Researcher: How does a small helical binder cover a surface where aromatic and aliphatic side chains lie among lysine, arginine and glutamate? It has to bury the greasy groups without stranding the charges. The target is a bacterial protein of the MmcQ/YjbR family, predicted to bind DNA.

Target sequence: MIDDEVAARLRDICLGLPETEEQPFGGHTAPSFRVRGKLFVMTSEDGRSMTFKAGPGVQEALVGSQPERFFVPPYVGAKGWVGAWLTAVHDWDELDELIRDSYRLVAPRRLAALLDG

Starting minibinder: SMTIEELLQKVKSASPEELPEFLRSYEEENGGPGAIERLFAEQDDEEMDEAMEFARVVEKKLAEQ

A model of the two together, with the target as the first chain:
């Protein structure tokens, strides 16, 4: 299960973005976040990791430079998504930026533009 | 060929004992290793729910082996 404090921080970041909602996936309680119905952040059922969308080349850069923090998730990694461990997060500003980048890639252009103000 | 949703239903119905052979068979019939990853890469993010559920179901059942 995800740590309550980590979940609260993820909710603050994700639900603070325009037109987002939390919609659990697979009937389980693991937090998952959507913009206009499309996932941009998901957490693992054991609460140890999150998965987010990354732009071209970003998965390789994050995993290659920091393999202890980032990983290629099974199957969906083929779509460029990235896994990040949540068990020792020390830099929530960094995760906030990665989550915002995922949002920008998934959201309609009009909504993504609101972050660039 | 099979959609991500159809593939998801197949892995949900398979027993943990049947699953490894089903996955191997699917890959053999669909262009060899990496076939499932290629299917996911061909689909837009609209089927991300099914792709994520697929990955979770497979991981759980293989751990039950």

Modeller: All structures and binding effects here come from computation rather than measurement. At the start, binder helices 3 and 4 surround target Y75, and helix 4 also reaches target F25, M42 and W81. Binder acids pair with target R34, K38, K53 and K79. Each variant is compared with the parent sequence, the best design so far.

Researcher: What do M48→L and R56→Y do in binder helix 4?

Modeller: Predicted binding is about the same, so neither is kept. Leucine retains target W81 but gives up the methionine's contacts with V76 and K79. Tyrosine trades the arginine's hydrogen bond to the target T43 backbone for contact with F25, H28 and E45. A loss and a gain may cancel.

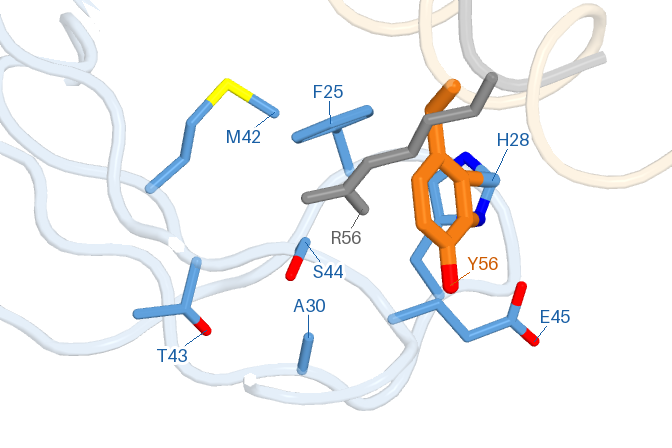
R56→Y near target F25, H28, T43 and E45, with the old side chain gray, the new one orange and target residues blue. Each close-up shows one of several predicted models, with close polar atoms joined by dashes; a bond that most other predictions lack is treated as absent in the text.

Researcher: And R56→M with K60→R, in the same helix?

Modeller: This variant is predicted to bind more tightly and becomes the parent sequence. M56 gives up the T43 hydrogen bond and lies against target F25, H28, M42 and E45, while binder M52 gains target L39. R60 grazes target H28, where the lysine had no steady partner. A flexible, uncharged chain plausibly suits this partly aromatic patch, though either mutation could contribute.

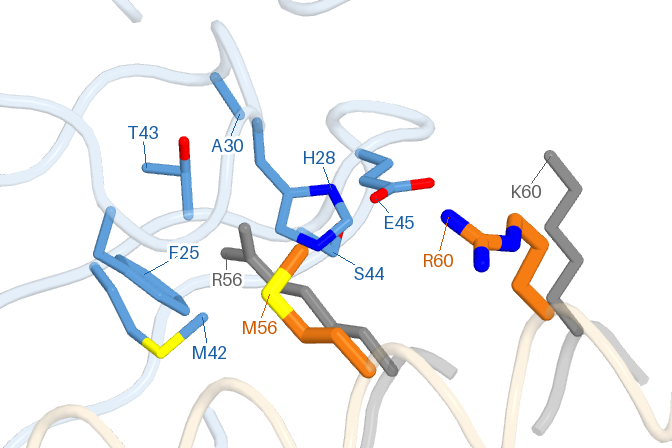
R56→M and K60→R beside target F25, H28, M42 and E45.

Researcher: What about I36→W and F40→E in helix 3?

Modeller: The pair is predicted to bind more weakly and is dropped. Tryptophan meets target Y75, as isoleucine did. Glutamate keeps much of the phenylalanine's footprint and adds a hydrogen bond to the target A78 backbone, but no longer rests against K79. Binder D45 also loses its salt bridges to target K53 and K79, perhaps disturbed by the new charge.

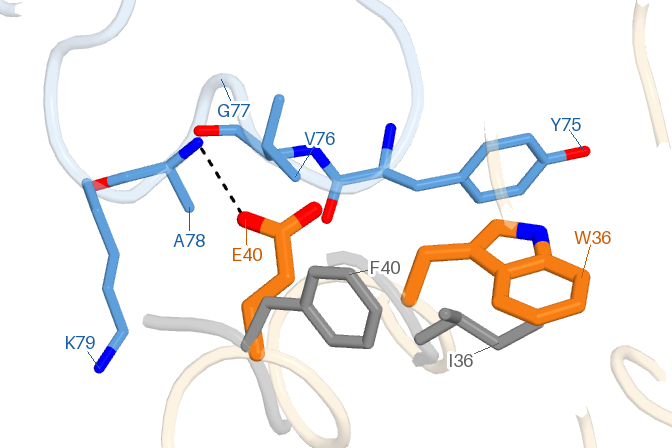
I36→W and F40→E beside target Y75, V76, A78 and K79.

Researcher: And F40→Y alone?

Modeller: Modelled binding is weaker, so F40 stays. The ring still meets target Y75 and V76, but loses both the packing and the backbone hydrogen bond with K79. The added hydroxyl may force the ring to sit differently.

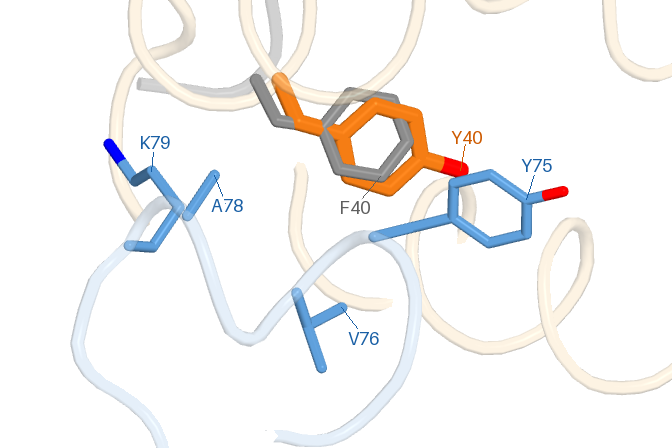
F40→Y with target Y75, V76 and K79.

Researcher: How do E53→L and M56→Y fare in helix 4?

Modeller: They give a design expected to bind more weakly. Leucine touches target G26 just as glutamate did. Tyrosine keeps target H28 and E45 but loses F25 and M42, and binder F40 loses target V76. A rigid ring may follow this surface less well than methionine, although its effect is not isolated.

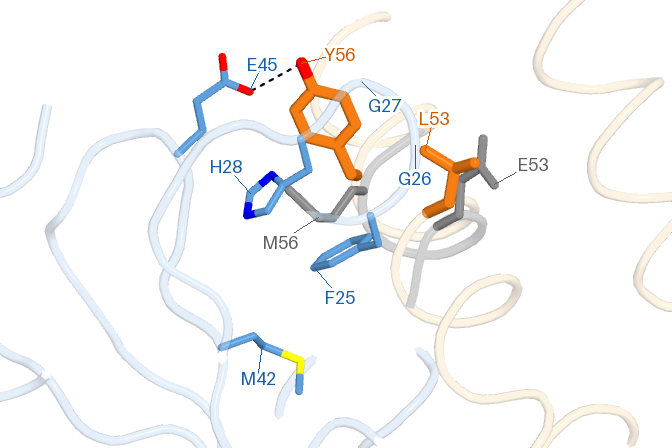
E53→L and M56→Y near target F25, G26, H28 and E45.

Researcher: What happens with E53→P?

Modeller: It is predicted to bind far more weakly. The glutamate lay against target G26, whereas this variant cannot be placed reliably on the target. Proline lacks the backbone NH that a helix uses for hydrogen bonding, so it probably distorts helix 4.

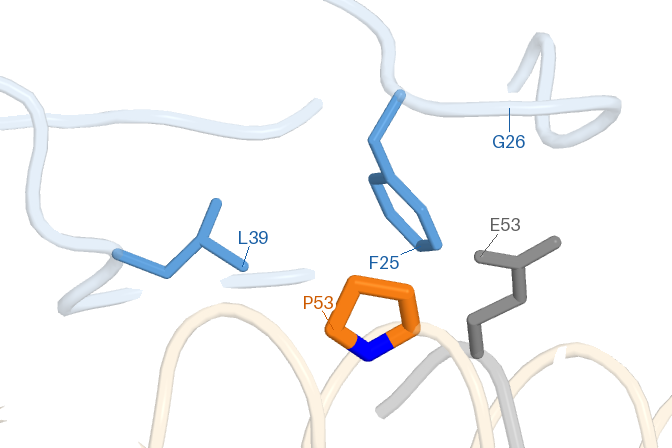
E53→P with target F25, G26 and L39.

Researcher: And E37→D in helix 3 with F54→V in helix 4?

Modeller: Weaker binding is predicted. Aspartate replaces the glutamate's packing against target Y75 and A78 with a hydrogen bond to the Y75 backbone. Valine loses the phenylalanine's contact with Y75, presumably for lack of reach. The salt bridge from binder E46 to target K38 also goes.

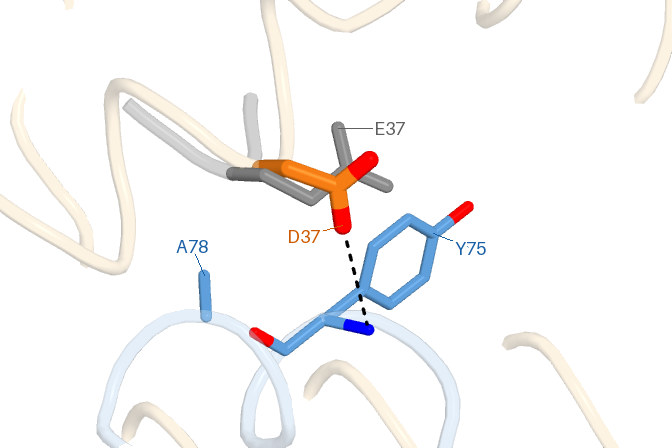
E37→D beside target Y75 and A78.

Researcher: Suppose E37→D comes with M56→R instead?

Modeller: That combination is also modelled to bind more weakly. D37 only skims target Y75 and A78. Arginine keeps target F25 and H28 but loses M42 and E45, and binder F40 loses target V76. No salt bridge to E45 appears, so a nearby opposite charge does not guarantee pairing.

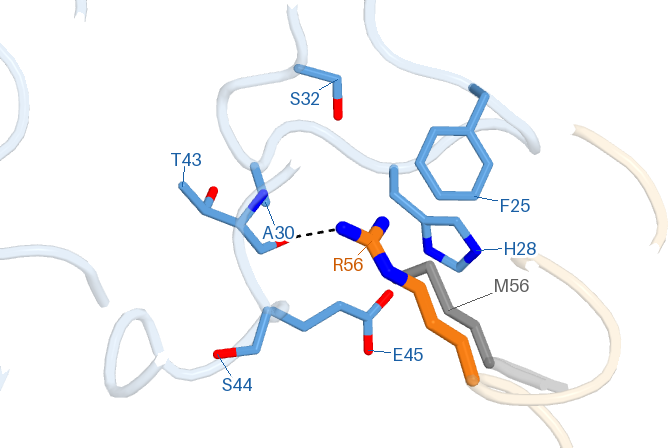
M56→R near target F25, H28 and E45.

Researcher: What does F54→Y do?

Modeller: Predicted binding is far weaker. The phenylalanine rested against target Y75, but with tyrosine no dependable bound arrangement emerges. The hydroxyl might be crowded or buried without a partner, though there are no contacts to confirm that.

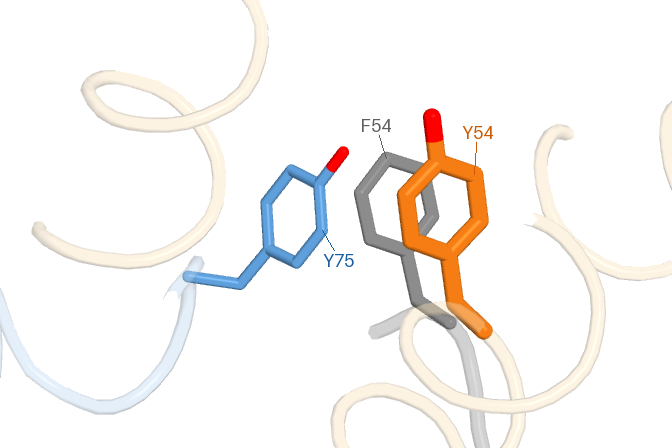
F54→Y beside target Y75.

Researcher: And E37→V with D44→Q, in the loop after helix 3?

Modeller: This variant is expected to bind more weakly. Valine only brushes target Y75 and A78, and glutamine loses the aspartate's faint contact with target K79. Binder R60 gains a salt bridge to target E45, but binder E46, E53 and M56 lose target K38, G26 and F25 respectively. Such scattered changes suggest that the binder shifts.

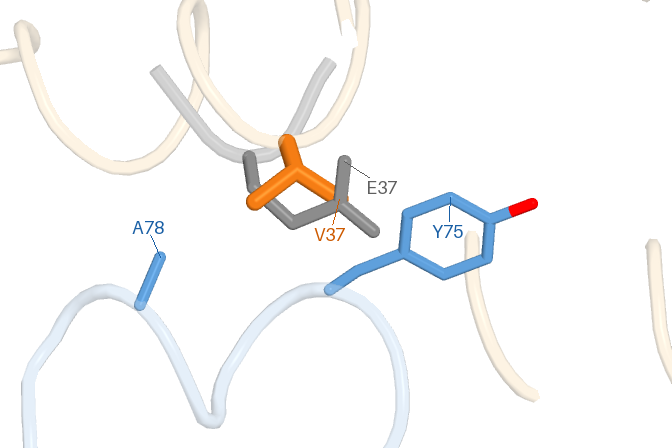
E37→V beside target Y75 and A78.

Researcher: What about D49→W and A55→V in helix 4?

Modeller: The prediction is weaker binding. Tryptophan exchanges the aspartate's salt bridge to target R34 for packing against F25, R34 and L39. Valine meets target Y75 as alanine did, but binder V58 loses that ring and binder E53 loses target G26. The extra bulk may displace neighbours without repaying the lost charge pair.

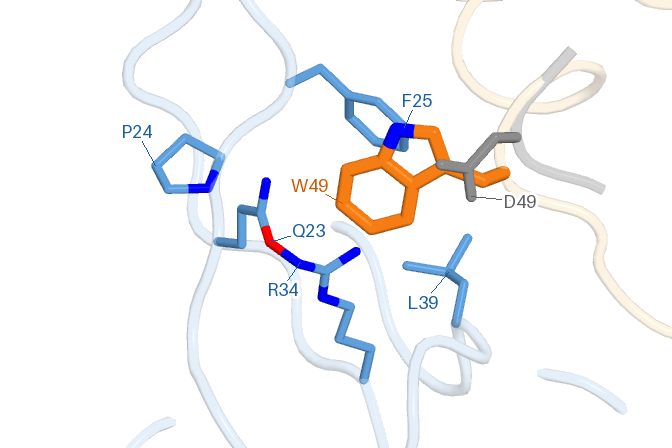
D49→W near target F25, R34 and L39.

Researcher: And the adjacent mutations E53→D and F54→H?

Modeller: Together they are predicted to weaken binding greatly. The old residues touched target G26 and Y75, while the variant has no trustworthy placement. A more polar ring at binder position 54 would echo F54→Y, but aspartate is also a poorer helix former than glutamate.

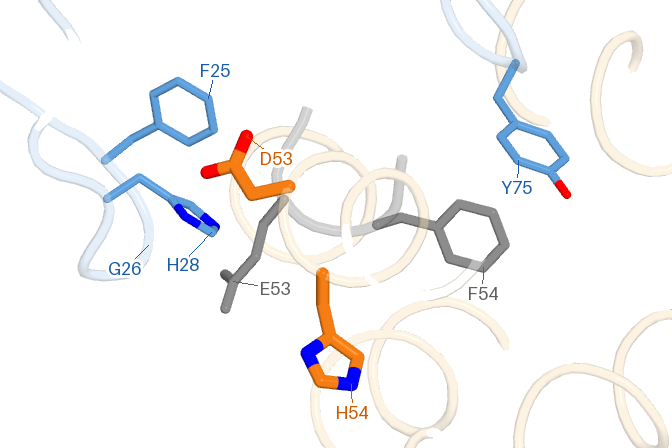
E53→D and F54→H, laid onto the earlier design's pose, near target F25, G26 and Y75.

Researcher: What does L23→Y do, over in helix 2?

Modeller: It is modelled to bind far more weakly. Leucine scarcely reached target Y75, and tyrosine hydrogen-bonds to it, while binder F40 loses target V76. These contacts do not explain so large a drop; the bigger side chain may upset the binder's own packing.

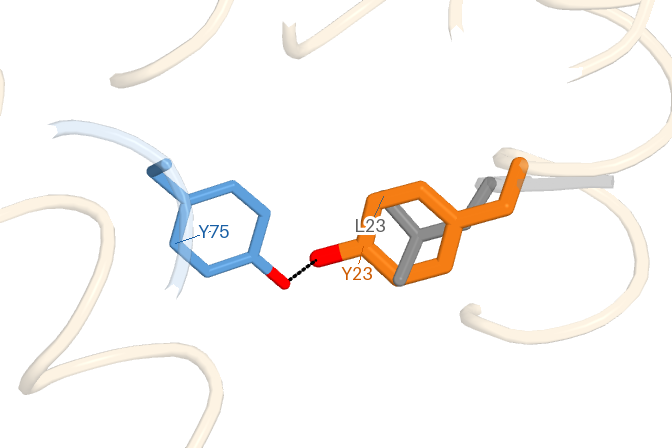
L23→Y beside target Y75.

Researcher: How about F40→D with E53→Y?

Modeller: Much weaker binding is expected. The variant finds no reliable position, where the old residues met target Y75, V76, K79 and G26. Swapping a large hydrophobic ring for a short acid is a plausible cause, consistent with the other F40 variants, but Y53 may share the blame.

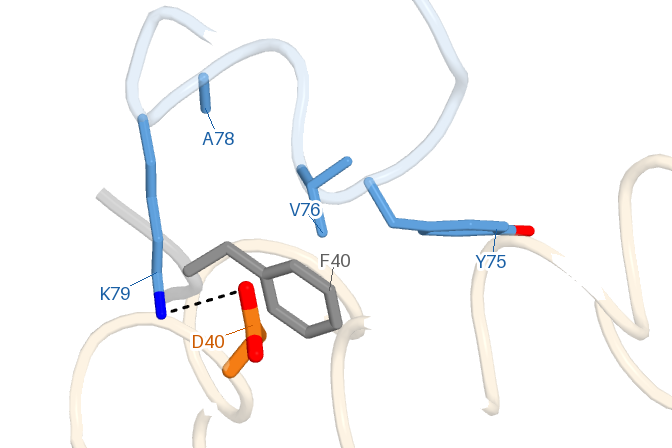
F40→D with target Y75, V76 and K79.

Researcher: And M56→K by itself?

Modeller: The lysine variant is predicted to bind more weakly. Like arginine, it keeps target F25 and H28 while losing M42 and E45, and binder E46 loses its salt bridge to target K38. This single mutation supports a preference for uncharged methionine over a similarly flexible cation.

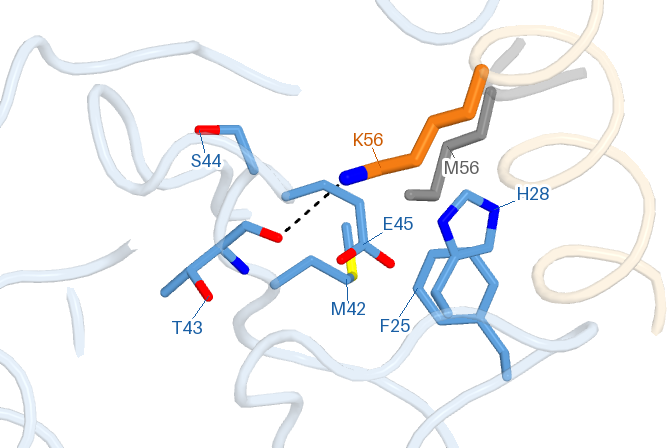
M56→K near target F25, H28, M42 and E45.

Researcher: What about M52→V, a helical turn earlier?

Modeller: Computed binding weakens. Methionine spans target F25, L39, M42, V76 and W81, whereas valine misses V76 and W81. Binder F40, E46 and E53 lose contacts too. The short, branched side chain probably underfills this hydrophobic hollow.

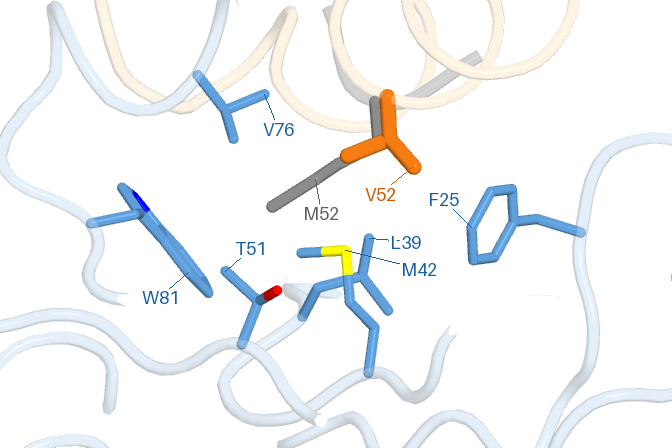
M52→V among target F25, L39, M42, V76 and W81.

Researcher: What does E37→D do alone?

Modeller: Predicted binding is essentially unchanged, and the parent sequence keeps E37. The shorter acid retains target A78 and lets go of Y75. That points to F54→V and M56→R as the likelier liabilities in the earlier pairs, though mutations need not act additively.

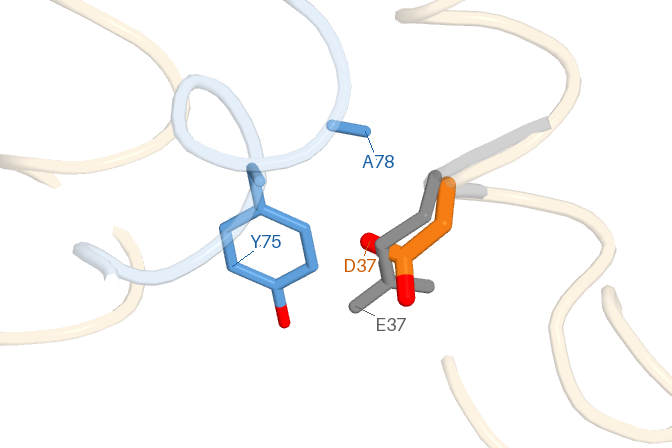
E37→D with target Y75 and A78.

Researcher: And A51→M in helix 4?

Modeller: This variant is predicted to bind far more tightly and becomes the parent sequence. Alanine only grazed target V76, while methionine lies against target K79. Lysine has a hydrocarbon stem beneath its charged tip, so methionine may help bury that stem while the tip stays paired with binder D45.

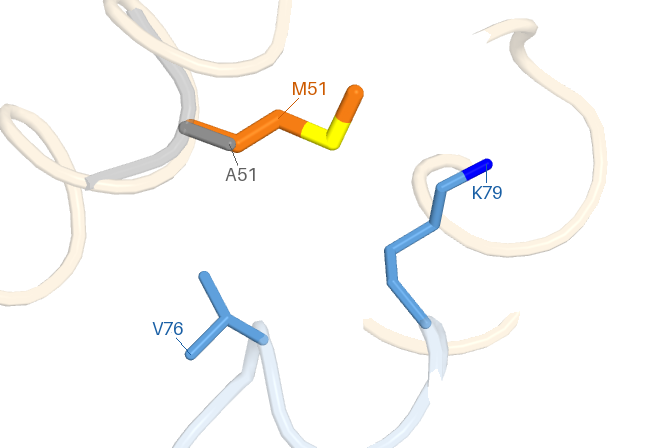
A51→M beside target V76 and K79.

Researcher: Which design comes out best overall?

Modeller: The one carrying A51→M, R56→M and K60→R, which is predicted to bind far more tightly than the start.

Final sequence: SMTIEELLQKVKSASPEELPEFLRSYEEENGGPGAIERLFAEQDDEEMDEMMEFAMVVERKLAEQ

Its interface is modelled with confidence. Binder R60 now forms a salt bridge with target E45, binder M56 keeps only target H28, and binder E46 no longer pairs with target K38, so some contacts depend on the surrounding sequence.

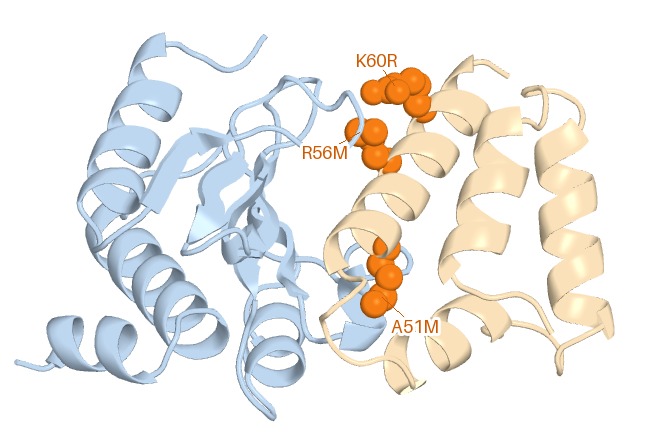
The final complex, with the target pale blue, the binder pale orange and the side chains changed by A51→M, R56→M and K60→R as orange spheres.

Researcher: So what does this target want from a binder?

Modeller: The predictions favor a largely hydrophobic collar around target Y75, made from binder I36, F40, F54, A55 and V58, with either acid tolerated at 37. Around target K79, they favor nonpolar cover from binder F40, M48 and M51, backbone hydrogen bonds from F40 and Q43, and an acid at 45. They also favor long, flexible, uncharged side chains at binder positions 52 and 56, flanked by D49 and R60 pairing with target R34 and E45.

On the binder, they disfavor hydroxyls or other polar replacements at F40 and F54, a short branched residue at 52, a cation at 56, proline within helix 4 and tyrosine at 23. Extra bulk at 49 and 55 also looks unfavorable, although that evidence comes only from the two changed together.